User: What surface of Topoisomerase II does this nanobody cover?

Target: MRILMPLVVLMSLLTNPARASDDGSAAQSVIRAQEQALARDDGPTAYAQAAPEIQALFPTVDVFMAMVRSGYPPIYRHRSFEFGPSQAADGTIAQRVHIVDAEGEAWEALYTLRTLPDGSLKITGCSLLKAGQSV

Starting nanobody: QVQLVESGGGVVQPGRSLRLSCAASGFTLSDFLMGWYRQAPGKQRELVAQILDDGDNINYADSVKGRFTISRDNSKNTMYLQMNSLKPEDTAVYYCAKFNPEYYSDNLLYWGQGTQVTVSS

Structure prediction before any mutation:
């Protein structure tokens, strides 16, 4: 005849819910899709990654592509494109990218993305600074 | 300090012309993507014209093609918008804009203060 003893109740610590750790992967996938589209001059695919507010400022594929070629040469053409840290809060993601441009200069890009109401993730902006410069 | 100063707006009758100027200081205008945008009451700002790379790459909104011409004079560090055959639908505040890839996302475009264009009979 076995007597069951009650187990010692272990106090559960309140766990912080994991922040959406997949947000960094999703952001990197969107940014990589645009980077690869730019590399092959696929304007429609590159434009599709931009959020509606960006598309409003650059309302055609040709206008958008002109903006990228003029203002983001290290993103348009580069020797390396390496993801850095990401941060996510409130449906917004900030993703750093380390770039070596076609001339060998090092850059830091900061992409911002947000989730649209349909669940898709889109690029809302990109800041590009030479590495080692203060903001 | 970067500054953009628009001028040349006014009140004109339909079919007439205006030339807008955007005087730039604190940077070399020809080094950047530049554009004209406009905002009618209750509407979002919309692209009118954009000029980049040595002045040879130019894009226009469909609504202004054939009527408006963007240009620049690098010796004066000034961008222009020649607006011909003006229509009431062209009534808006016109802004010149400088693209800022080196700043964080809230300042993707640096804006001038704007100049009013009113086309009415």
């Amino acid at each position: 005849m076995r007597i069951l003893m009650p187990l010692v109740v272990l106090m559960s610590l309140l766990t912080n819910p994991a922040r959406a750790s997949d947000d960094g992967s999703a952001a990197q996938s969107v940014i990589r899709a645009q980077e690869q589209a730019l590399a092959r001059d696929d304007g429609p695919t590159a434009y599709a990654q931009a959020a509606p507010e960006i598309q409003a400022l650059f309302p055609t594929v040709d206008v958008f592509m002109a903006m990228v070629r003029s203002g983001y040469p290290p993103i348009y053409r580069h020797r390396s494109f390496e993801f850095g840290p990401s941060q996510a809060a409130d449906g917004t993601i900030a993703q750093r990218v380390h770039i070596v441009d076609a001339e060998g200069e090092a850059w830091e890009a900061l992409y911002t993305l947000r989730t649209l109401p349909d669940g898709s993730l889109k690029i809302t902006g990109c800041s590009l600074l030479k590495a080692g410069q203060s903001v | 300090q970067v500054q953009l100063v628009e001028s040349g707006g006014g009140v004109v009758q339909p079919g007439r012309s205006l030339r807008l100027s955007c005087a730039a200081s604190g940077f070399t205008l020809s080094d950047f993507l530049m554009g004209w945008y406009r905002q009618a009451p209750g509407k979002q700002r919309e692209l009118v014209a954009q000029i980049l790379d040595d002045g040879d790459n130019i894009n226009y909104a469909d609504s202004v093609k054939g009527r408006f011409t963007i240009s620049r004079d690098n010796s004066k560090n000034t961008m222009y918008l020649q607006m011909n055959s003006l229509k009431p639908e062209d009534t808006a505040v016109y802004y010149c804009a400088k693209f800022n890839p080196e700043y964080y996302s809230d300042n993707l475009l640096y804006w001038g203060q704007g100049t009013q264009v009113t086309v009415s009979s």

Expert: It covers a largely hydrophobic patch of target helices and loops, including Leu57, Phe58, Val63, Met67 and Tyr72, while its CDR3 loop reaches the strand around target Leu128. Numbering is sequential along each chain, not an antibody scheme. All structures and binding outcomes here are computational estimates, not measurements.

User: Binder Gln50 and Asn59 both rest on target Val63. Categorise Gln50→Phe/Asn59→Ile: affinity-enhancing, affinity-reducing or affinity-neutral.

Expert: Affinity-neutral, as predicted, so the start remains the reference, our best design so far. Both new side chains meet target Val63, and Phe50 also reaches target Phe58, without evident benefit.

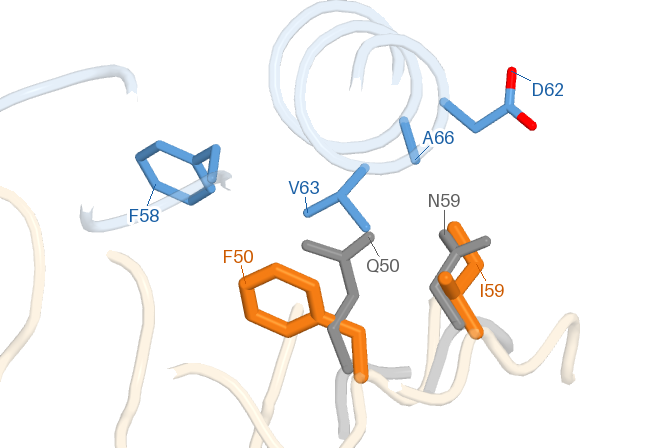
Gln50→Phe/Asn59→Ile by target Phe58, Asp62, Val63 and Ala66, with old side chains gray, new ones orange and target residues blue. These views use one predicted model apiece and draw its polar contacts as dashes; the text follows the consensus of the predictions, so the two can differ.

User: In CDR3, Pro101 touches target Gly71 and Tyr72 and shares a backbone hydrogen bond with Leu128, while Glu102 grazes target Leu128 and Leu129. Would Pro101→Ser/Glu102→Asp be preferred over the reference?

Expert: Yes, this mutant is predicted to bind better and becomes the reference. Ser101 adds a hydrogen bond to target Gly71's backbone, and binder Tyr103 gains backbone pairing with target Leu128 and contact with Leu110. Asp102 stays peripheral. Removing proline may help the loop settle against the strand, though the swaps are not separated here.

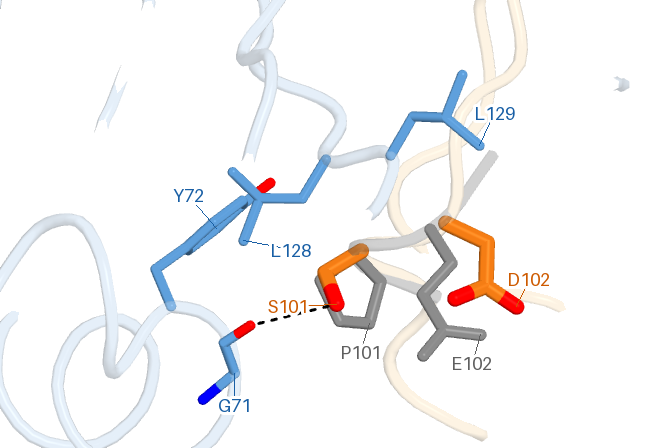
Pro101→Ser/Glu102→Asp by target Gly71, Tyr72, Leu128 and Leu129.

User: Binder Leu108 is modelled here against target Ile54 and Tyr72. Does Leu108→His strengthen binding?

Expert: No, predicted binding gets much weaker. Histidine instead meets target Gly125 and hydrogen-bonds to Cys126's backbone, which apparently cannot replace leucine's packing.

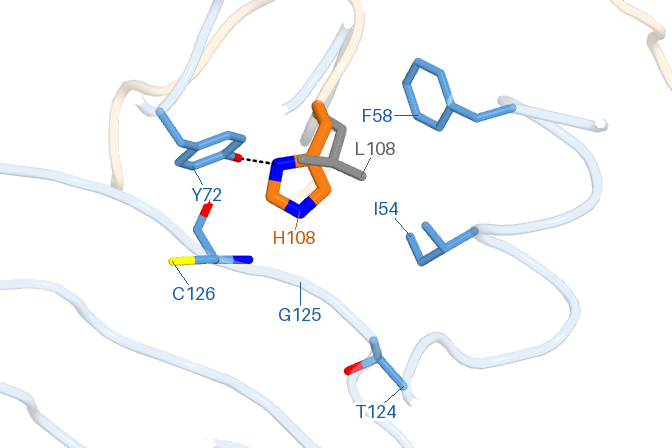
Leu108→His by target Ile54, Tyr72, Gly125 and Cys126.

User: Asp53 in CDR2 just brushes target Ser70. Does Asp53→Gln give better affinity?

Expert: No, computed affinity is about equal. Glutamine contacts target Ser70 and hydrogen-bonds to its backbone, but binder Leu109 loses target Phe58, possibly offsetting the gain.

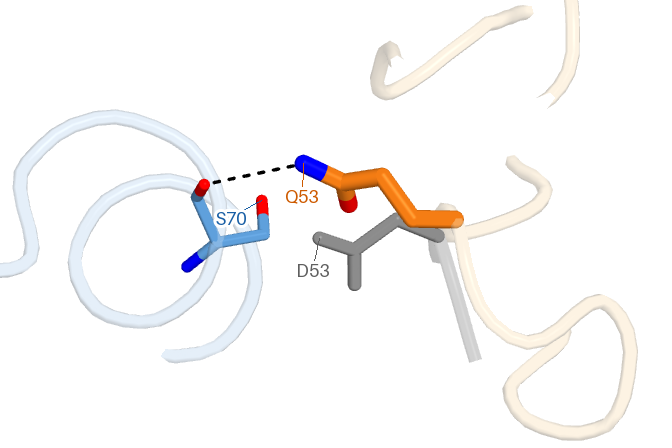
Asp53→Gln beside target Ser70.

User: Asn100 and Ser105 in CDR3 make no consistent target contact. How would you categorise Asn100→Ser/Ser105→Glu?

Expert: Affinity-enhancing in the predictions, so both swaps carry forward. Neither new residue steadily touches the target, so contacts do not explain the gain.

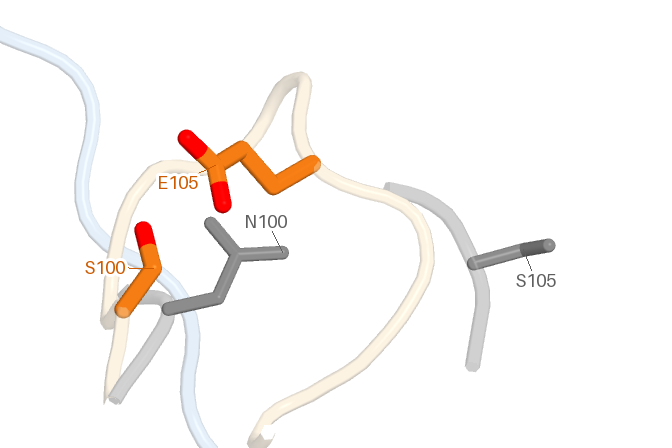
Asn100→Ser/Ser105→Glu, with the old binder laid onto the new pose.

User: Leu33 in CDR1 lies against target Met67, and binder Leu108 now against target Phe58. Would Leu33→Tyr/Leu108→Thr be preferred?

Expert: No, the reference is predicted to bind far better. The mutant cannot be placed reliably on the target. Tyrosine may crowd the helix, or threonine may pack poorly, but neither can be singled out.

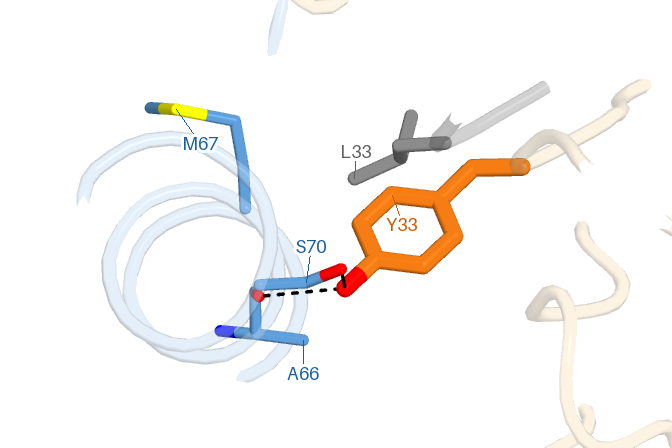
Leu33→Tyr by target Ala66, Met67 and Ser70.

User: Binder Ser101 hydrogen-bonds to target Gly71 and Leu128 and touches Tyr72. Does Ser101→Pro strengthen binding?

Expert: No, modelled binding gets much weaker. Proline keeps those neighbours but cannot donate the hydrogen bond to target Gly71. Binder Tyr103 trades its backbone pairing with target Leu128 for a bond to Ser127, and binder Gln50 loses target Val63. This lone swap suggests that serine both anchors the loop and aligns it with the strand.

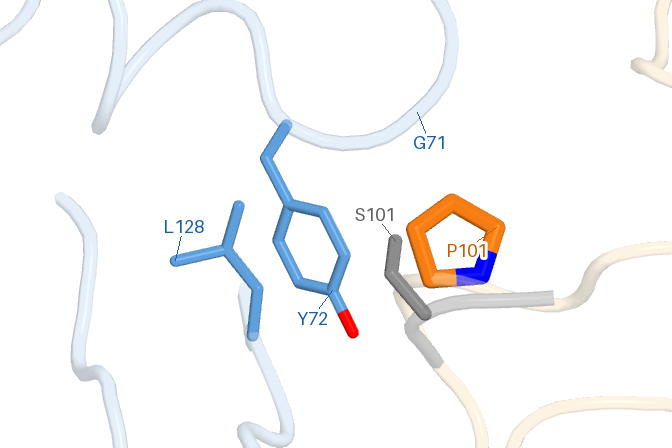
Ser101→Pro by target Gly71, Tyr72 and Leu128.

User: Leu52 in CDR2 sits on target Ala66 and Ser70, and Tyr104 in CDR3 on target Leu129. Does Leu52→Trp/Tyr104→Asn give better affinity?

Expert: No, predicted affinity is far poorer, and no dependable bound arrangement emerges. Tryptophan could be too bulky beside the helix, asparagine could forfeit useful ring packing, or both.

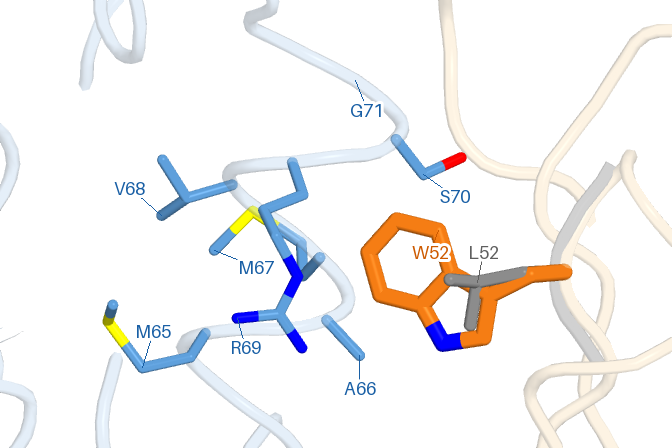
Leu52→Trp laid onto the earlier design's pose, by target Met65 through Gly71.

User: Binder Leu52 has those same contacts, and Leu109 in CDR3 touches target Leu57. Categorise Leu52→Asn/Leu109→Phe.

Expert: Affinity-enhancing by computation, making this the reference. Phe109 spans target Leu57 and Phe58, while Asn52 only skims target Ser70. The ring plausibly covers the hydrophobic patch more fully, although neither swap is assessed alone.

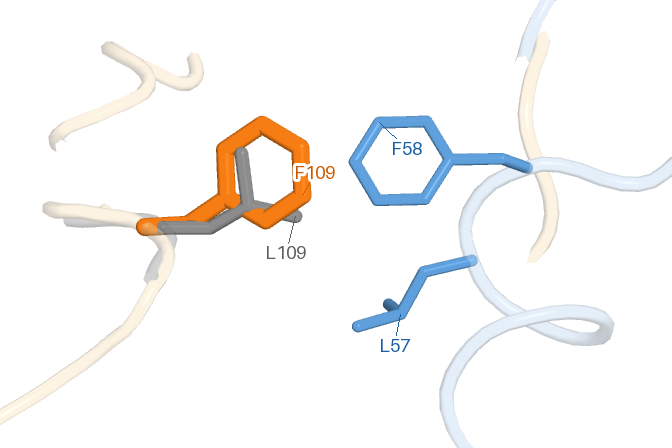
Leu109→Phe by target Leu57 and Phe58.

User: Binder Gln50 contacts target Val63, and binder Asp102 grazes target Ser127 and Leu128. Would Gln50→Phe/Asp102→Lys be preferred?

Expert: No, the reference is expected to bind far better. The nanobody shifts, putting Phe50 on target Ala66 and Lys102 loosely near target Trp107 and Leu128 through Lys130. Binder Asp53 loses a hydrogen bond to target Ser70, and binder Phe99 loses target Gly71 and Tyr72. Since Phe50 is tolerated in the earlier pairing, repulsion between the lysines is a plausible but unproven cause.

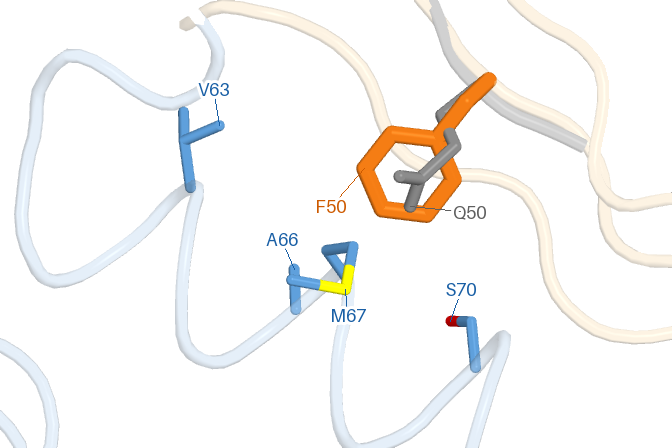
Gln50→Phe by target Val63, Ala66, Met67 and Ser70, with the old binder laid onto the new pose.

User: Binder Asn52 skims target Ser70, and binder Asn59 rests on target Val63. Does Asn52→Ser/Asn59→Phe strengthen binding?

Expert: No, predicted binding gets weaker. Ser52 has no lasting contact, while Phe59 covers target Asp62, Val63 and Ala66, and binder Gln50 hydrogen-bonds to target Val63's backbone. The added contacts do not explain the decline, though shielding an aspartate from water could be costly.

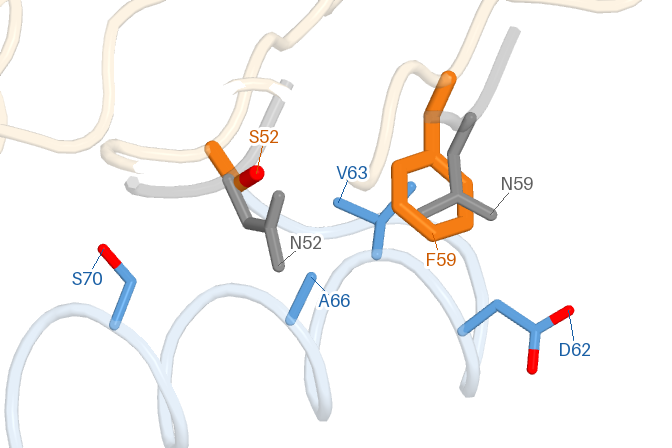
Asn52→Ser/Asn59→Phe by target Asp62, Val63, Ala66 and Ser70.

User: Binder Tyr104 lies against target Leu129 and Val135, hydrogen-bonding to the latter's backbone. Does Tyr104→Phe give better affinity?

Expert: No, modelled affinity is about equal, so tyrosine stays. Phenylalanine retains only target Leu129, suggesting that the hydroxyl's bond to the chain end contributes little.

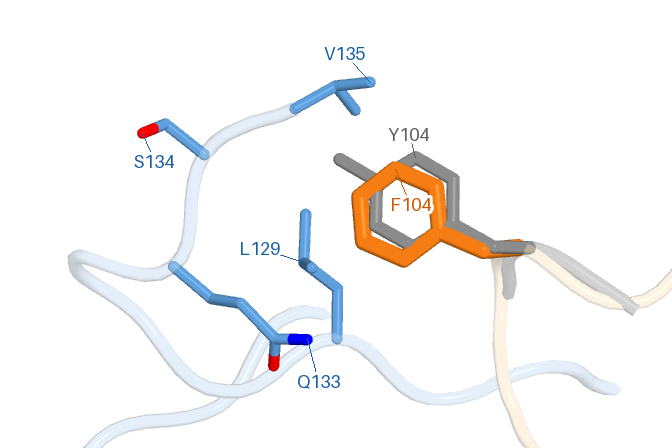
Tyr104→Phe by target Leu129, Gln133, Ser134 and Val135.

User: Phe99 in CDR3 nestles among target Phe58, Met67, Gly71 and Tyr72, while binder Ser101 bonds to target Gly71 and Leu128. Categorise Phe99→Leu/Ser101→Pro.

Expert: Strongly affinity-reducing in the predictions. The binder moves, Leu99 keeps only target Met67, and Pro101 makes a backbone hydrogen bond to target Tyr72. Binder positions 101 and 103 lose their pairing with target Leu128. Proline is already damaging alone, so the cost of removing the aromatic ring is uncertain.

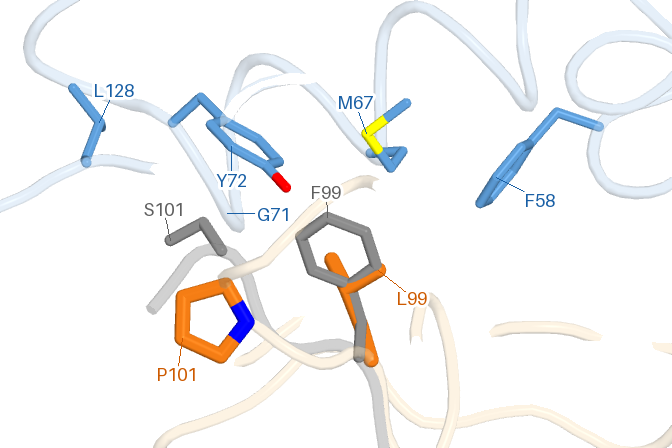
Phe99→Leu/Ser101→Pro by target Phe58, Met67, Gly71, Tyr72 and Leu128.

User: Phe32 in CDR1 makes only glancing contact with target Ser70. Would Phe32→His be preferred?

Expert: No, neither is predicted to bind better, and the reference stands. Histidine finds no steady partner, consistent with a peripheral position.

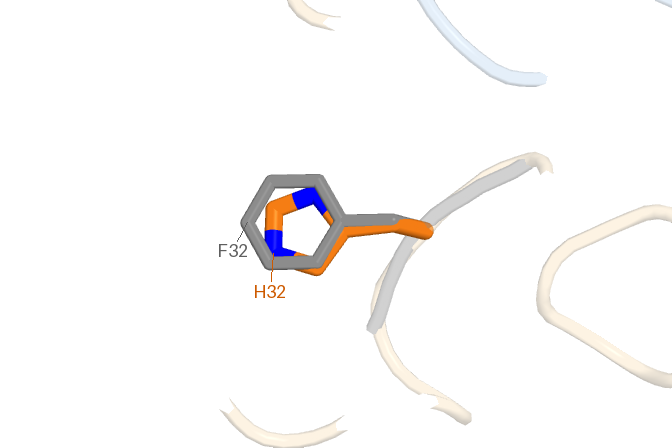
Phe32→His, with the old binder laid onto the new pose.

User: Binder Leu108 leans on target Phe58. Does Leu108→Arg strengthen binding?

Expert: Yes, it strengthens predicted binding and is kept. Arginine lies against target Ser127, while binder Phe99 loses target Gly71. Its long, flexible side chain may suit the strand better than histidine's short, rigid one, but no salt bridge appears and the contacts leave the gain largely unexplained.

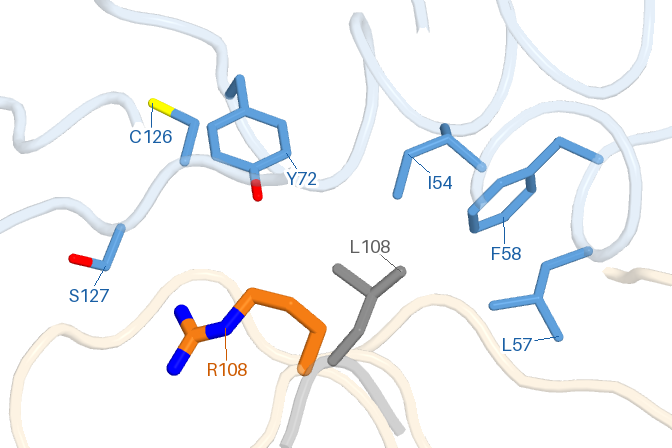
Leu108→Arg by target Phe58, Tyr72, Cys126 and Ser127.

User: Which design ranks highest overall?

Expert: The mutant carrying Leu52→Asn/Asn100→Ser/Pro101→Ser/Glu102→Asp/Ser105→Glu/Leu108→Arg/Leu109→Phe. It is predicted to bind far better than the start, with a confidently modelled interface.

Its sequence: QVQLVESGGGVVQPGRSLRLSCAASGFTLSDFLMGWYRQAPGKQRELVAQINDDGDNINYADSVKGRFTISRDNSKNTMYLQMNSLKPEDTAVYYCAKFSSDYYEDNRFYWGQGTQVTVSS

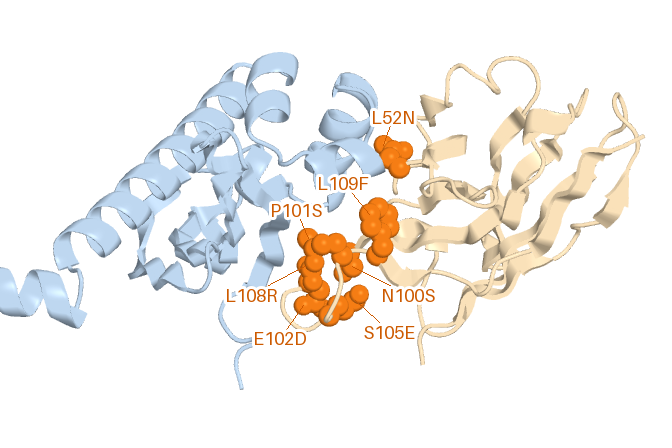
The whole final complex, with the target pale blue, the binder pale orange and side chains that differ from the start as orange spheres.

User: What does this target want from a binder?

Expert: The predictions favor hydrophobic cover over the helical patch. Binder Phe99 meets target Phe58, Met67 and Tyr72, binder Leu33 meets target Met67, and binder Phe109 spans target Leu57 and Phe58. Framework Tyr37, Leu47 and Trp111 complete that cover, though no mutant tests them.

They also favor CDR3 backbone pairing with target Leu128 through binder Ser101 and Tyr103, with serine's hydroxyl bonding to target Gly71. At binder position 108, arginine is preferred to leucine, and either tyrosine or phenylalanine serves at 104.

They disfavor binder Pro101 and His108 most clearly. Paired swaps give less certain warnings against bulky rings at binder positions 33, 52 and 59, and lysine at 102. An extra contact or hydrogen bond does not by itself ensure better predicted binding.